# Designing a minibinder against a Streptomyces GYD domain

A binder at this site has to satisfy two kinds of surface at once. The target, a GYD domain-containing protein from Streptomyces, offers a strand with free backbone hydrogen-bonding groups and, beside it, a helix that mixes hydrophobic, small and charged residues. The problem is to cover the nonpolar area without stranding polar groups.

Target sequence: MRMLLKVQMDTQMSNEAIRQGTLEETLGKAMSAIRPEAAYFTTENGCRTAYVFFDLAESADMPKTAEPFFLELGAKVSYTPVMNREDLAKGLGAMETAG

Starting binder, 80 residues: SNNTMEITAEEMEKLVAALKKAIIDEEAIRAILREYVKSPVYGIRVSYAAGILKAEGQSDEHVALVKRVGKEVKAEFEAQ

This is the structural model for those sequences.
């Protein structure tokens, strides 16, 4: 299932990761485990924030996906099902043929 | 201005494939990484690529070399 993982990093912990020069390594390791379709880095509510679009194969994968961000960055994490353009077209098409 | 910086699966597949082909050829790795060093997400990409190489069974020597050369290329760029 196509998902948005929103990672809002704790300011104090991510400041420390910047000071120690480890933030990029922490994010890169997490990205290598998730292998996202795309990831974007921004700020939101005054916090360093990552938007990570990935395929969640099963719900049992949720802890291993989120735990690095909880443990290393003190993050607030949310999962949102999403559609790209093709997913939306397929879903709307299925509604028409079902009715 | 836009604060958004991106990493895509397609770009990372290309980078990882190039690094796998280079194996432990330090000069080949350096040439590849020099193409990326201007990127605002360079360090994330290098660490991402190293993580993929490790997960896919590349030698510890190969993974360590990518990380070391990644830092050297960044330091070289910043010294300009």
């Amino acid at each position: 299932m196509r998902m948005l993982l929103k990672v809002q990093m704790d300011t104090q912990m991510s400041n420390e990761a910047i000071r120690q020069g480890t933030l990029e390594e922490t994010l890169g390791k997490a990205m290598s485990a998730i292998r996202p379709e795309a990831a974007y880095f921004t700020t939101e509510n005054g916090c360093r924030t990552a938007y990570v679009f990935f395929d969640l194969a099963e719900s049992a994968d949720m802890p291993k996906t989120a735990e690095p961000f909880f443990l290393e960055l003190g993050a607030k994490v949310s999962y949102t099902p999403v559609m790209n353009r093709e997913d939306l077209a397929k879903g709307l098409g299925a509604m028409e043929t079902a009715g | 201005s836009n604060n958004t910086m991106e990493i895509t699966a397609e770009e990372m597949e290309k980078l990882v494939a190039a690094l796998k082909k280079a194996i432990i050829d330090e000069e080949a790795i350096r040439a590849i990484l020099r193409e990326y060093v201007k990127s605002p997400v360079y360090g994330i990409r290098v660490s991402y690529a190293a993580g993929i190489l490790k997960a896919e069974g590349q030698s510890d020597e190969h993974v360590a070399l990518v990380k070391r050369v990644g830092k050297e290329v960044k330091a070289e760029f910043e010294a300009q």

All structures here are computed, and every verdict on binding comes from a prediction of the interface, not from a measurement.

At the start, the binder's I7 and A9 form backbone hydrogen bonds with the target's A39 and E37. The binder's third helix lies along the target from E24 to P36, and its E56 forms a salt bridge with target R35. Each mutant carries replacements in the binder and is compared with the parent, the best design so far.

## 1. G51L

G51L is predicted to impair binding severely. In the parent, this third-helix glycine only grazes target S32, and the mutant yields no reliable model of the complex. A leucine probably needs more room than the gap between the helices allows. The parent stays.

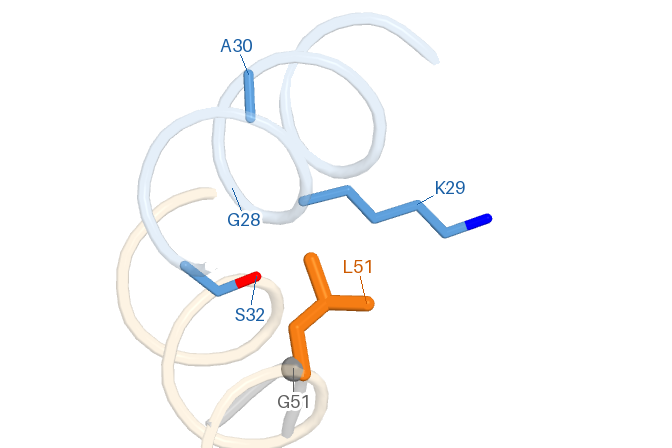
G51L overlaid on the parent's pose near target G28, K29 and S32, with the old side chain gray, the new one orange and target residues blue. In every panel, a dashed line is a polar contact in that particular model; the description keeps to bonds found in a majority of the models.

## 2. A9E + I44L

This mutant is expected to be a weaker binder and is dropped. Binder E9 keeps the backbone bond to target E37, though it places one acid beside another. In the third helix, L44 retains isoleucine's contacts with target E24, L27 and F41 and adds G28, while binder V41 loses touch with F41. Either charge repulsion or altered packing could be responsible.

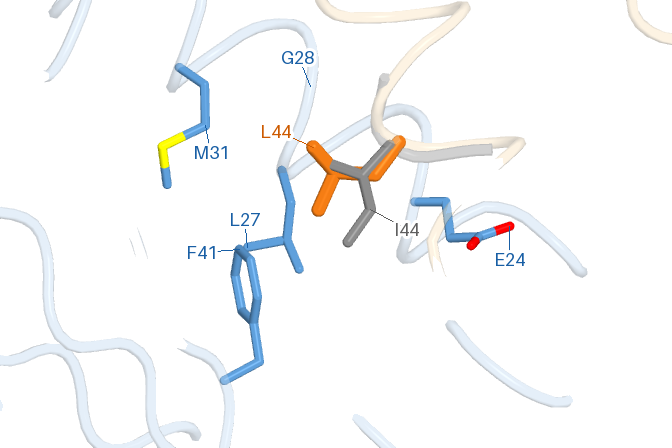
I44L among target E24, L27, G28 and F41.

## 3. Y48M

Y48M is predicted to improve binding, and the mutant becomes the parent. Methionine meets the same target residues as tyrosine: G28, M31, S32 and P36. Elsewhere, binder E6 gains a hydrogen bond to target Y40, and binder E56 settles against target R35. A slim, flexible side chain may fill this spot more comfortably than a rigid ring.

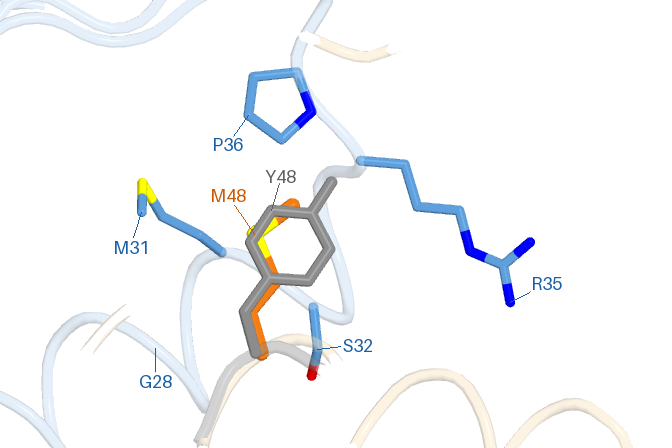
Y48M beside target G28, M31, S32 and P36.

## 4. A9K

A9K is predicted to be neutral, so the parent stands. At the start of the binder's first helix, lysine keeps alanine's backbone bond and contact with target E37 but forms no salt bridge. A nearby opposite charge does not guarantee a useful pair.

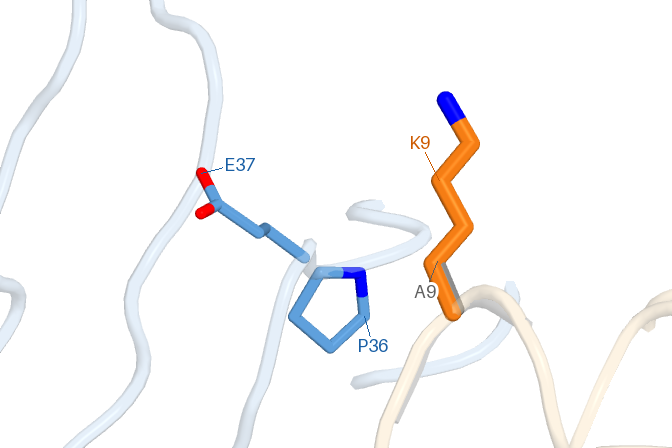
A9K next to target P36 and E37.

## 5. I7M + I44S

The pair is predicted to be strongly deleterious, with no trustworthy docking, and is discarded. In the parent, strand residue I7 and helix residue I44 both rest against target F41, and I44 also covers L27. Serine gives up much of that hydrophobic bulk and methionine reshapes the rest, but their effects cannot be separated.

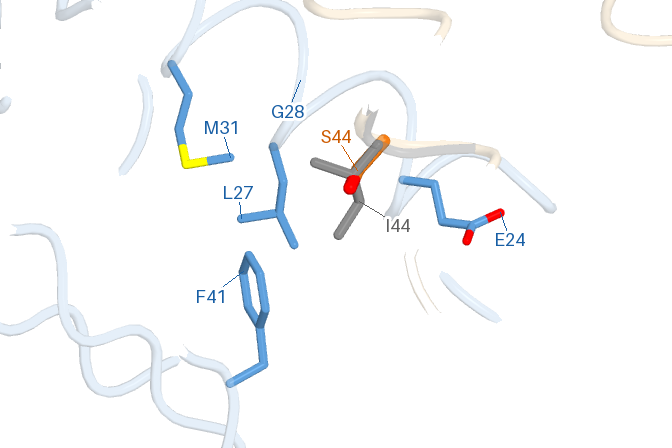
I44S overlaid on the parent's pose near target E24, L27 and F41.

## 6. E6T + E56D

Little change in binding is expected from E6T + E56D, and neither is kept. On the binder's strand, T6 still touches target Y40 but loses glutamate's hydrogen bond. The shorter D56 preserves the salt bridge to target R35 with less side-chain contact. Unless the two effects cancel, those lost interactions appear to matter little.

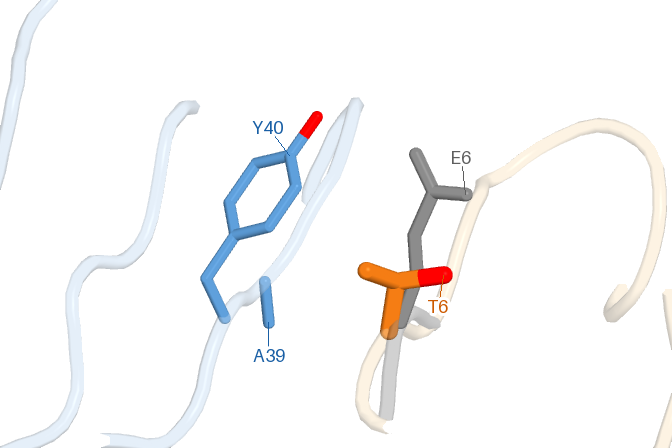
E6T beside target A39 and Y40.

## 7. I44T

I44T is expected to hurt badly and is not retained. Isoleucine spans target E24, L27 and F41, whereas threonine reaches only L27. Both side chains branch at the beta carbon, so the loss points to a need for isoleucine's length and nonpolar surface.

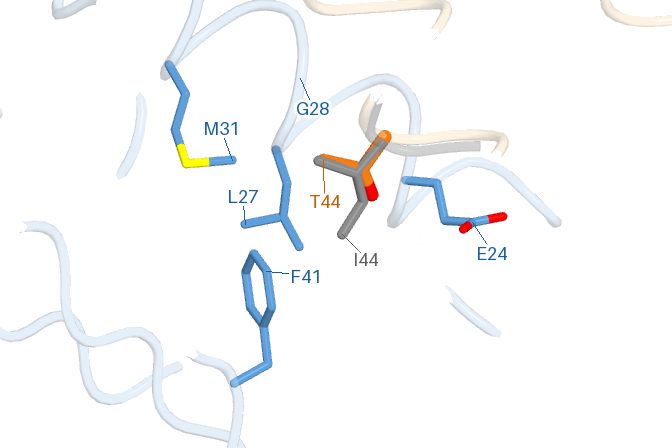
I44T facing target E24, L27 and F41.

## 8. M48E

M48E is predicted to impair binding greatly, leaving the parent in place. Methionine lies against target G28, M31, S32 and P36, while the mutant cannot be placed with confidence. Glutamate has a similar length, but burying its carboxylate on this largely nonpolar patch would probably cost too much hydration.

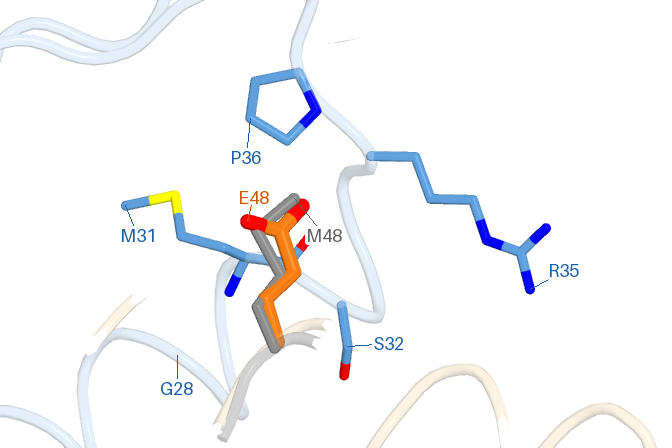
M48E near target G28, M31, S32 and P36.

## 9. S47N + M48L

A much weaker binder is expected from this third-helix pair, which is set aside. The parent's S47 hydrogen-bonds to the backbone of target E25 and K29; asparagine stays against E25 and G28 but loses those bonds. L48 keeps methionine's neighbors. Binder I52 loses contact with target S32, and binder M5 gains a backbone bond to target F41. The lost serine bonds may matter, but this mutant does not isolate them.

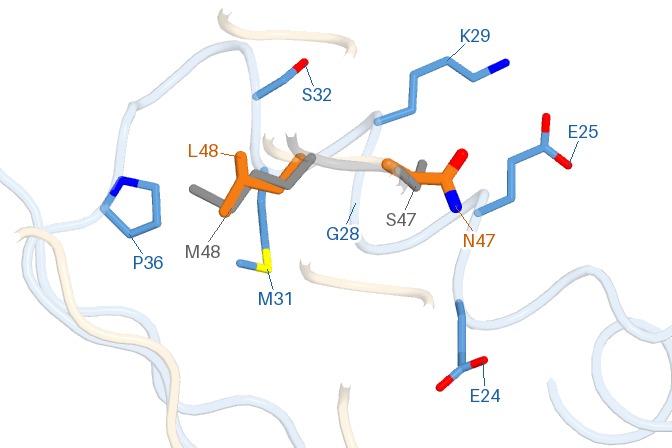
S47N + M48L along target E25, G28, K29, M31 and S32.

## 10. I44L + M48L

Together these replacements are predicted to be highly deleterious, and the parent is unchanged. Its I44 and M48 cover the target from L27 and F41 across to M31 and P36, but with leucines no dependable complex emerges. Both positions remain hydrophobic, which suggests that shape matters in at least one of them.

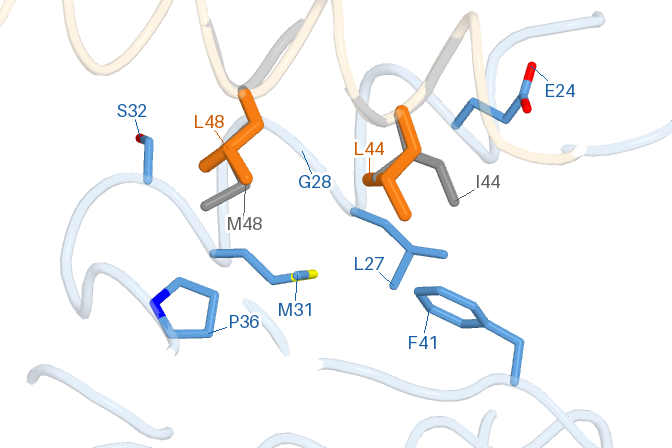
I44L + M48L near target L27, G28, M31, P36 and F41.

## 11. V41L

V41L is predicted to leave binding about the same and is not adopted. In this binder loop, valine and leucine both touch the target's F41. The extra carbon finds no new partner.

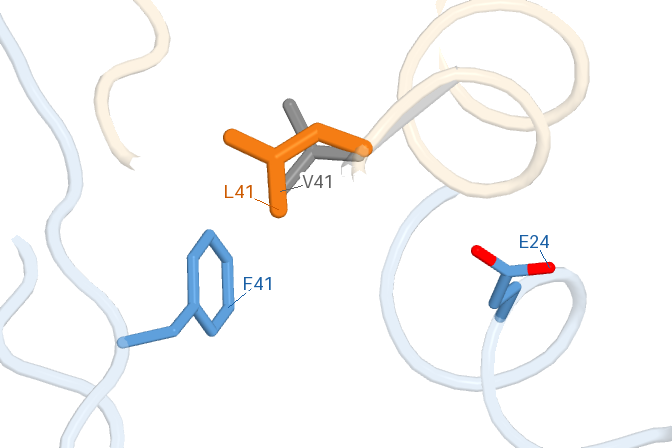
V41L beside target E24 and F41.

## 12. M48L

Alone, M48L is expected to hurt a great deal, so methionine stays. Leucine still meets target G28, M31, S32 and P36, but binder I52 again loses target S32. The contacts explain little of so large an effect; leucine's branch may keep the helices from seating closely. This replacement could account for the losses in mutants 9 and 10 by itself.

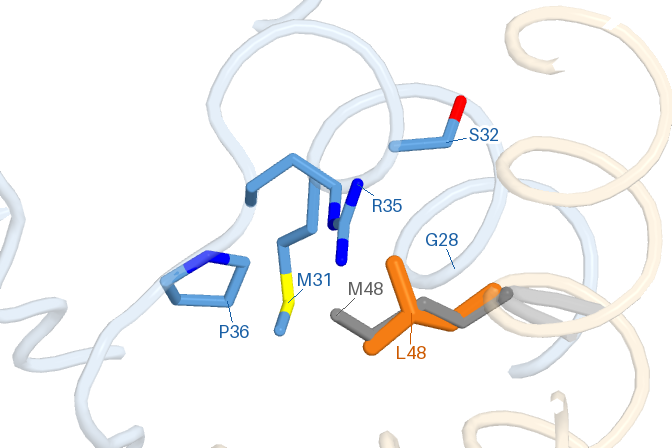
M48L against target G28, M31, S32 and P36.

## 13. I7L + S47E

I7L + S47E is predicted to impair binding and goes no further. Binder L7 preserves the backbone bond to target A39 and the contact with F41. Binder E47 gives up serine's bonds to the target helix backbone and brings a negative charge close to target E25. That makes S47E the likelier cause, though it is not tested alone.

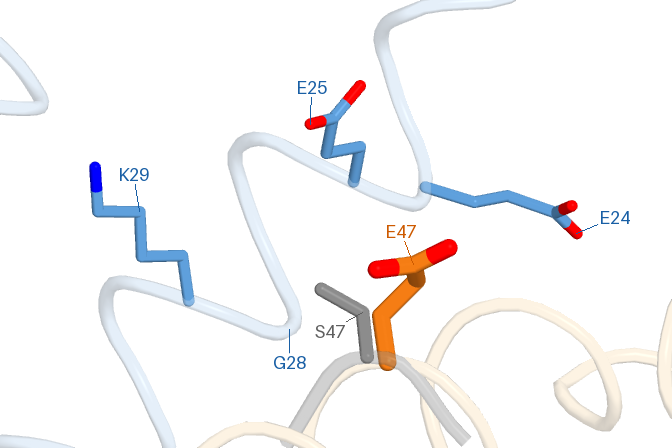
S47E near target E24, E25, G28 and K29.

## 14. A9V + E56P

This mutant is expected to be a far weaker binder, has no credible bound arrangement and is dropped. In the parent, A9 bonds to the backbone of target E37, and E56 pairs with target R35. Proline removes that charge and may distort the third helix, while valine may crowd the backbone pairing.

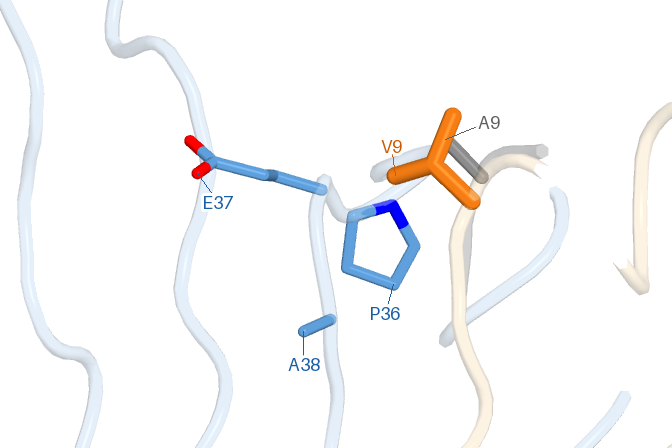
A9V overlaid on the parent's pose near target P36, E37 and A38.

## 15. M12W + A55Q

M12W + A55Q is predicted to be beneficial, and both replacements enter the parent. In the first helix, M12 has no lasting target contact, whereas tryptophan lies against target R35 and hydrogen-bonds to the backbone of P36. In the third helix, A55 merely brushes R35, whereas glutamine hydrogen-bonds to it and to the backbone of target S32. An indole suits an arginine neighbor, and an amide can both donate and accept bonds, so either replacement or both may contribute.

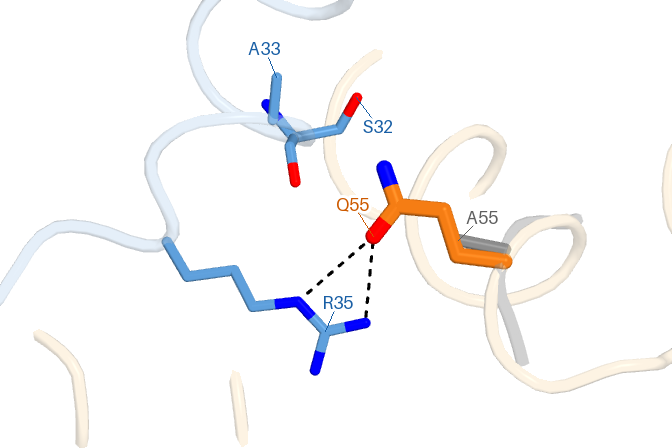
A55Q beside target S32, A33 and R35.

## 16. A9K + F77M

The combination is expected to hurt and is not carried forward. Binder K9 again keeps the backbone bond to target E37, and position 77, in the fourth helix, has no persistent target contact with either residue. The contacts do not explain the loss. The earlier neutral prediction for A9K casts suspicion on F77M, perhaps through the binder's own packing, but the parent has changed since then.

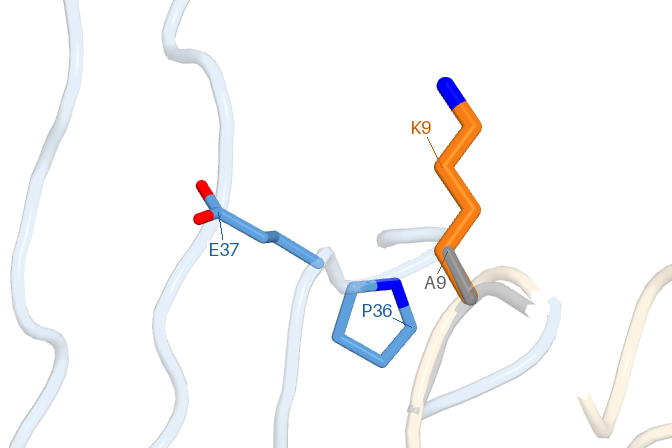
A9K near target P36 and E37.

## 17. I24G + G51S

I24G + G51S is expected to help and gives the new parent. Binder loop position 24 stays clear of the target before and after. S51 lightly touches target K29 as well as S32, and binder G43 loses a hydrogen bond to target E24. These changes do not explain the gain or assign it to either replacement. Serine does appear to fit where leucine did not.

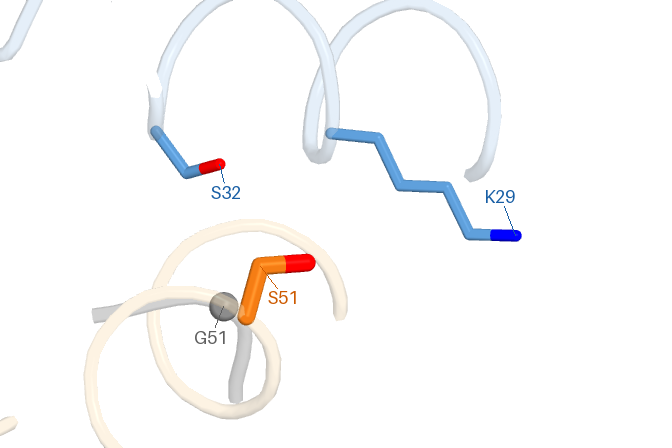
G51S beside target K29 and S32.

## 18. I7F + M48R

This pair is predicted to impair binding drastically, with no convincing complex, so the parent is retained. Phenylalanine adds bulk where binder I7 meets target F41. Arginine puts a charge on the patch that binder M48 covers, around target M31 and P36. A charge penalty would agree with M48E, but I7F may also contribute.

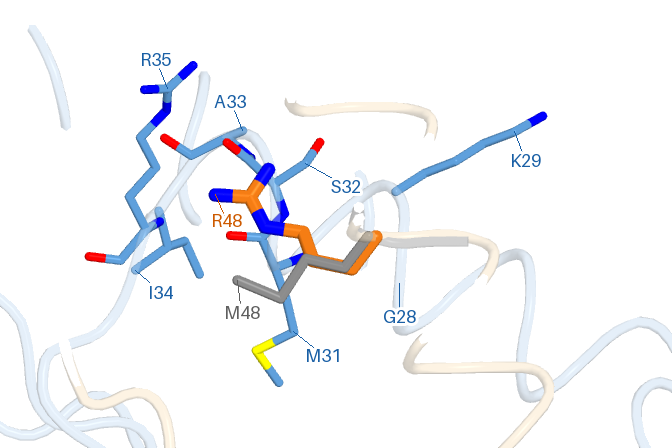
M48R overlaid on the parent's pose near target G28, M31, S32 and R35.

## The resulting design

The best design is mutant 17, which carries M12W + I24G + Y48M + G51S + A55Q. It is expected to be a much stronger binder than the starting design, and its interface is modelled with confidence.

Final sequence: SNNTMEITAEEWEKLVAALKKAIGDEEAIRAILREYVKSPVYGIRVSMAASILKQEGQSDEHVALVKRVGKEVKAEFEAQ

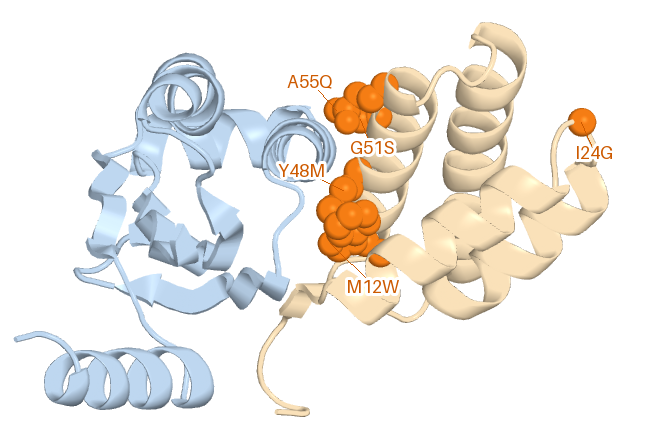
The final complex, with the target pale blue, the binder pale orange and side chains that differ from the start as orange spheres.

## What this target wants

The predictions favor a binder that pairs its backbone with target A39 and E37, here through I7 and A9, and lays a closely fitting hydrophobic helix face beside that strand. Binder position 44 does best with isoleucine over target L27 and F41. Position 48 does best with methionine over target G28, M31, S32 and P36; tyrosine serves less well and leucine poorly.

Along the target helix, the models favor small residues: serine at binder position 47, bonding to the backbone of target E25, and glycine or serine at 51. Around target R35, they favor W12 and Q55, tested only together, alongside I52 and an acid at 56. Binder positions 6, 9 and 41 tolerate some variation.

The predictions argue against small polar residues at 44, charge or leucine at 48, and bulk at 51. Less certainly, because they appear only in pairs, they also disfavor an acid at 47 and proline at 56.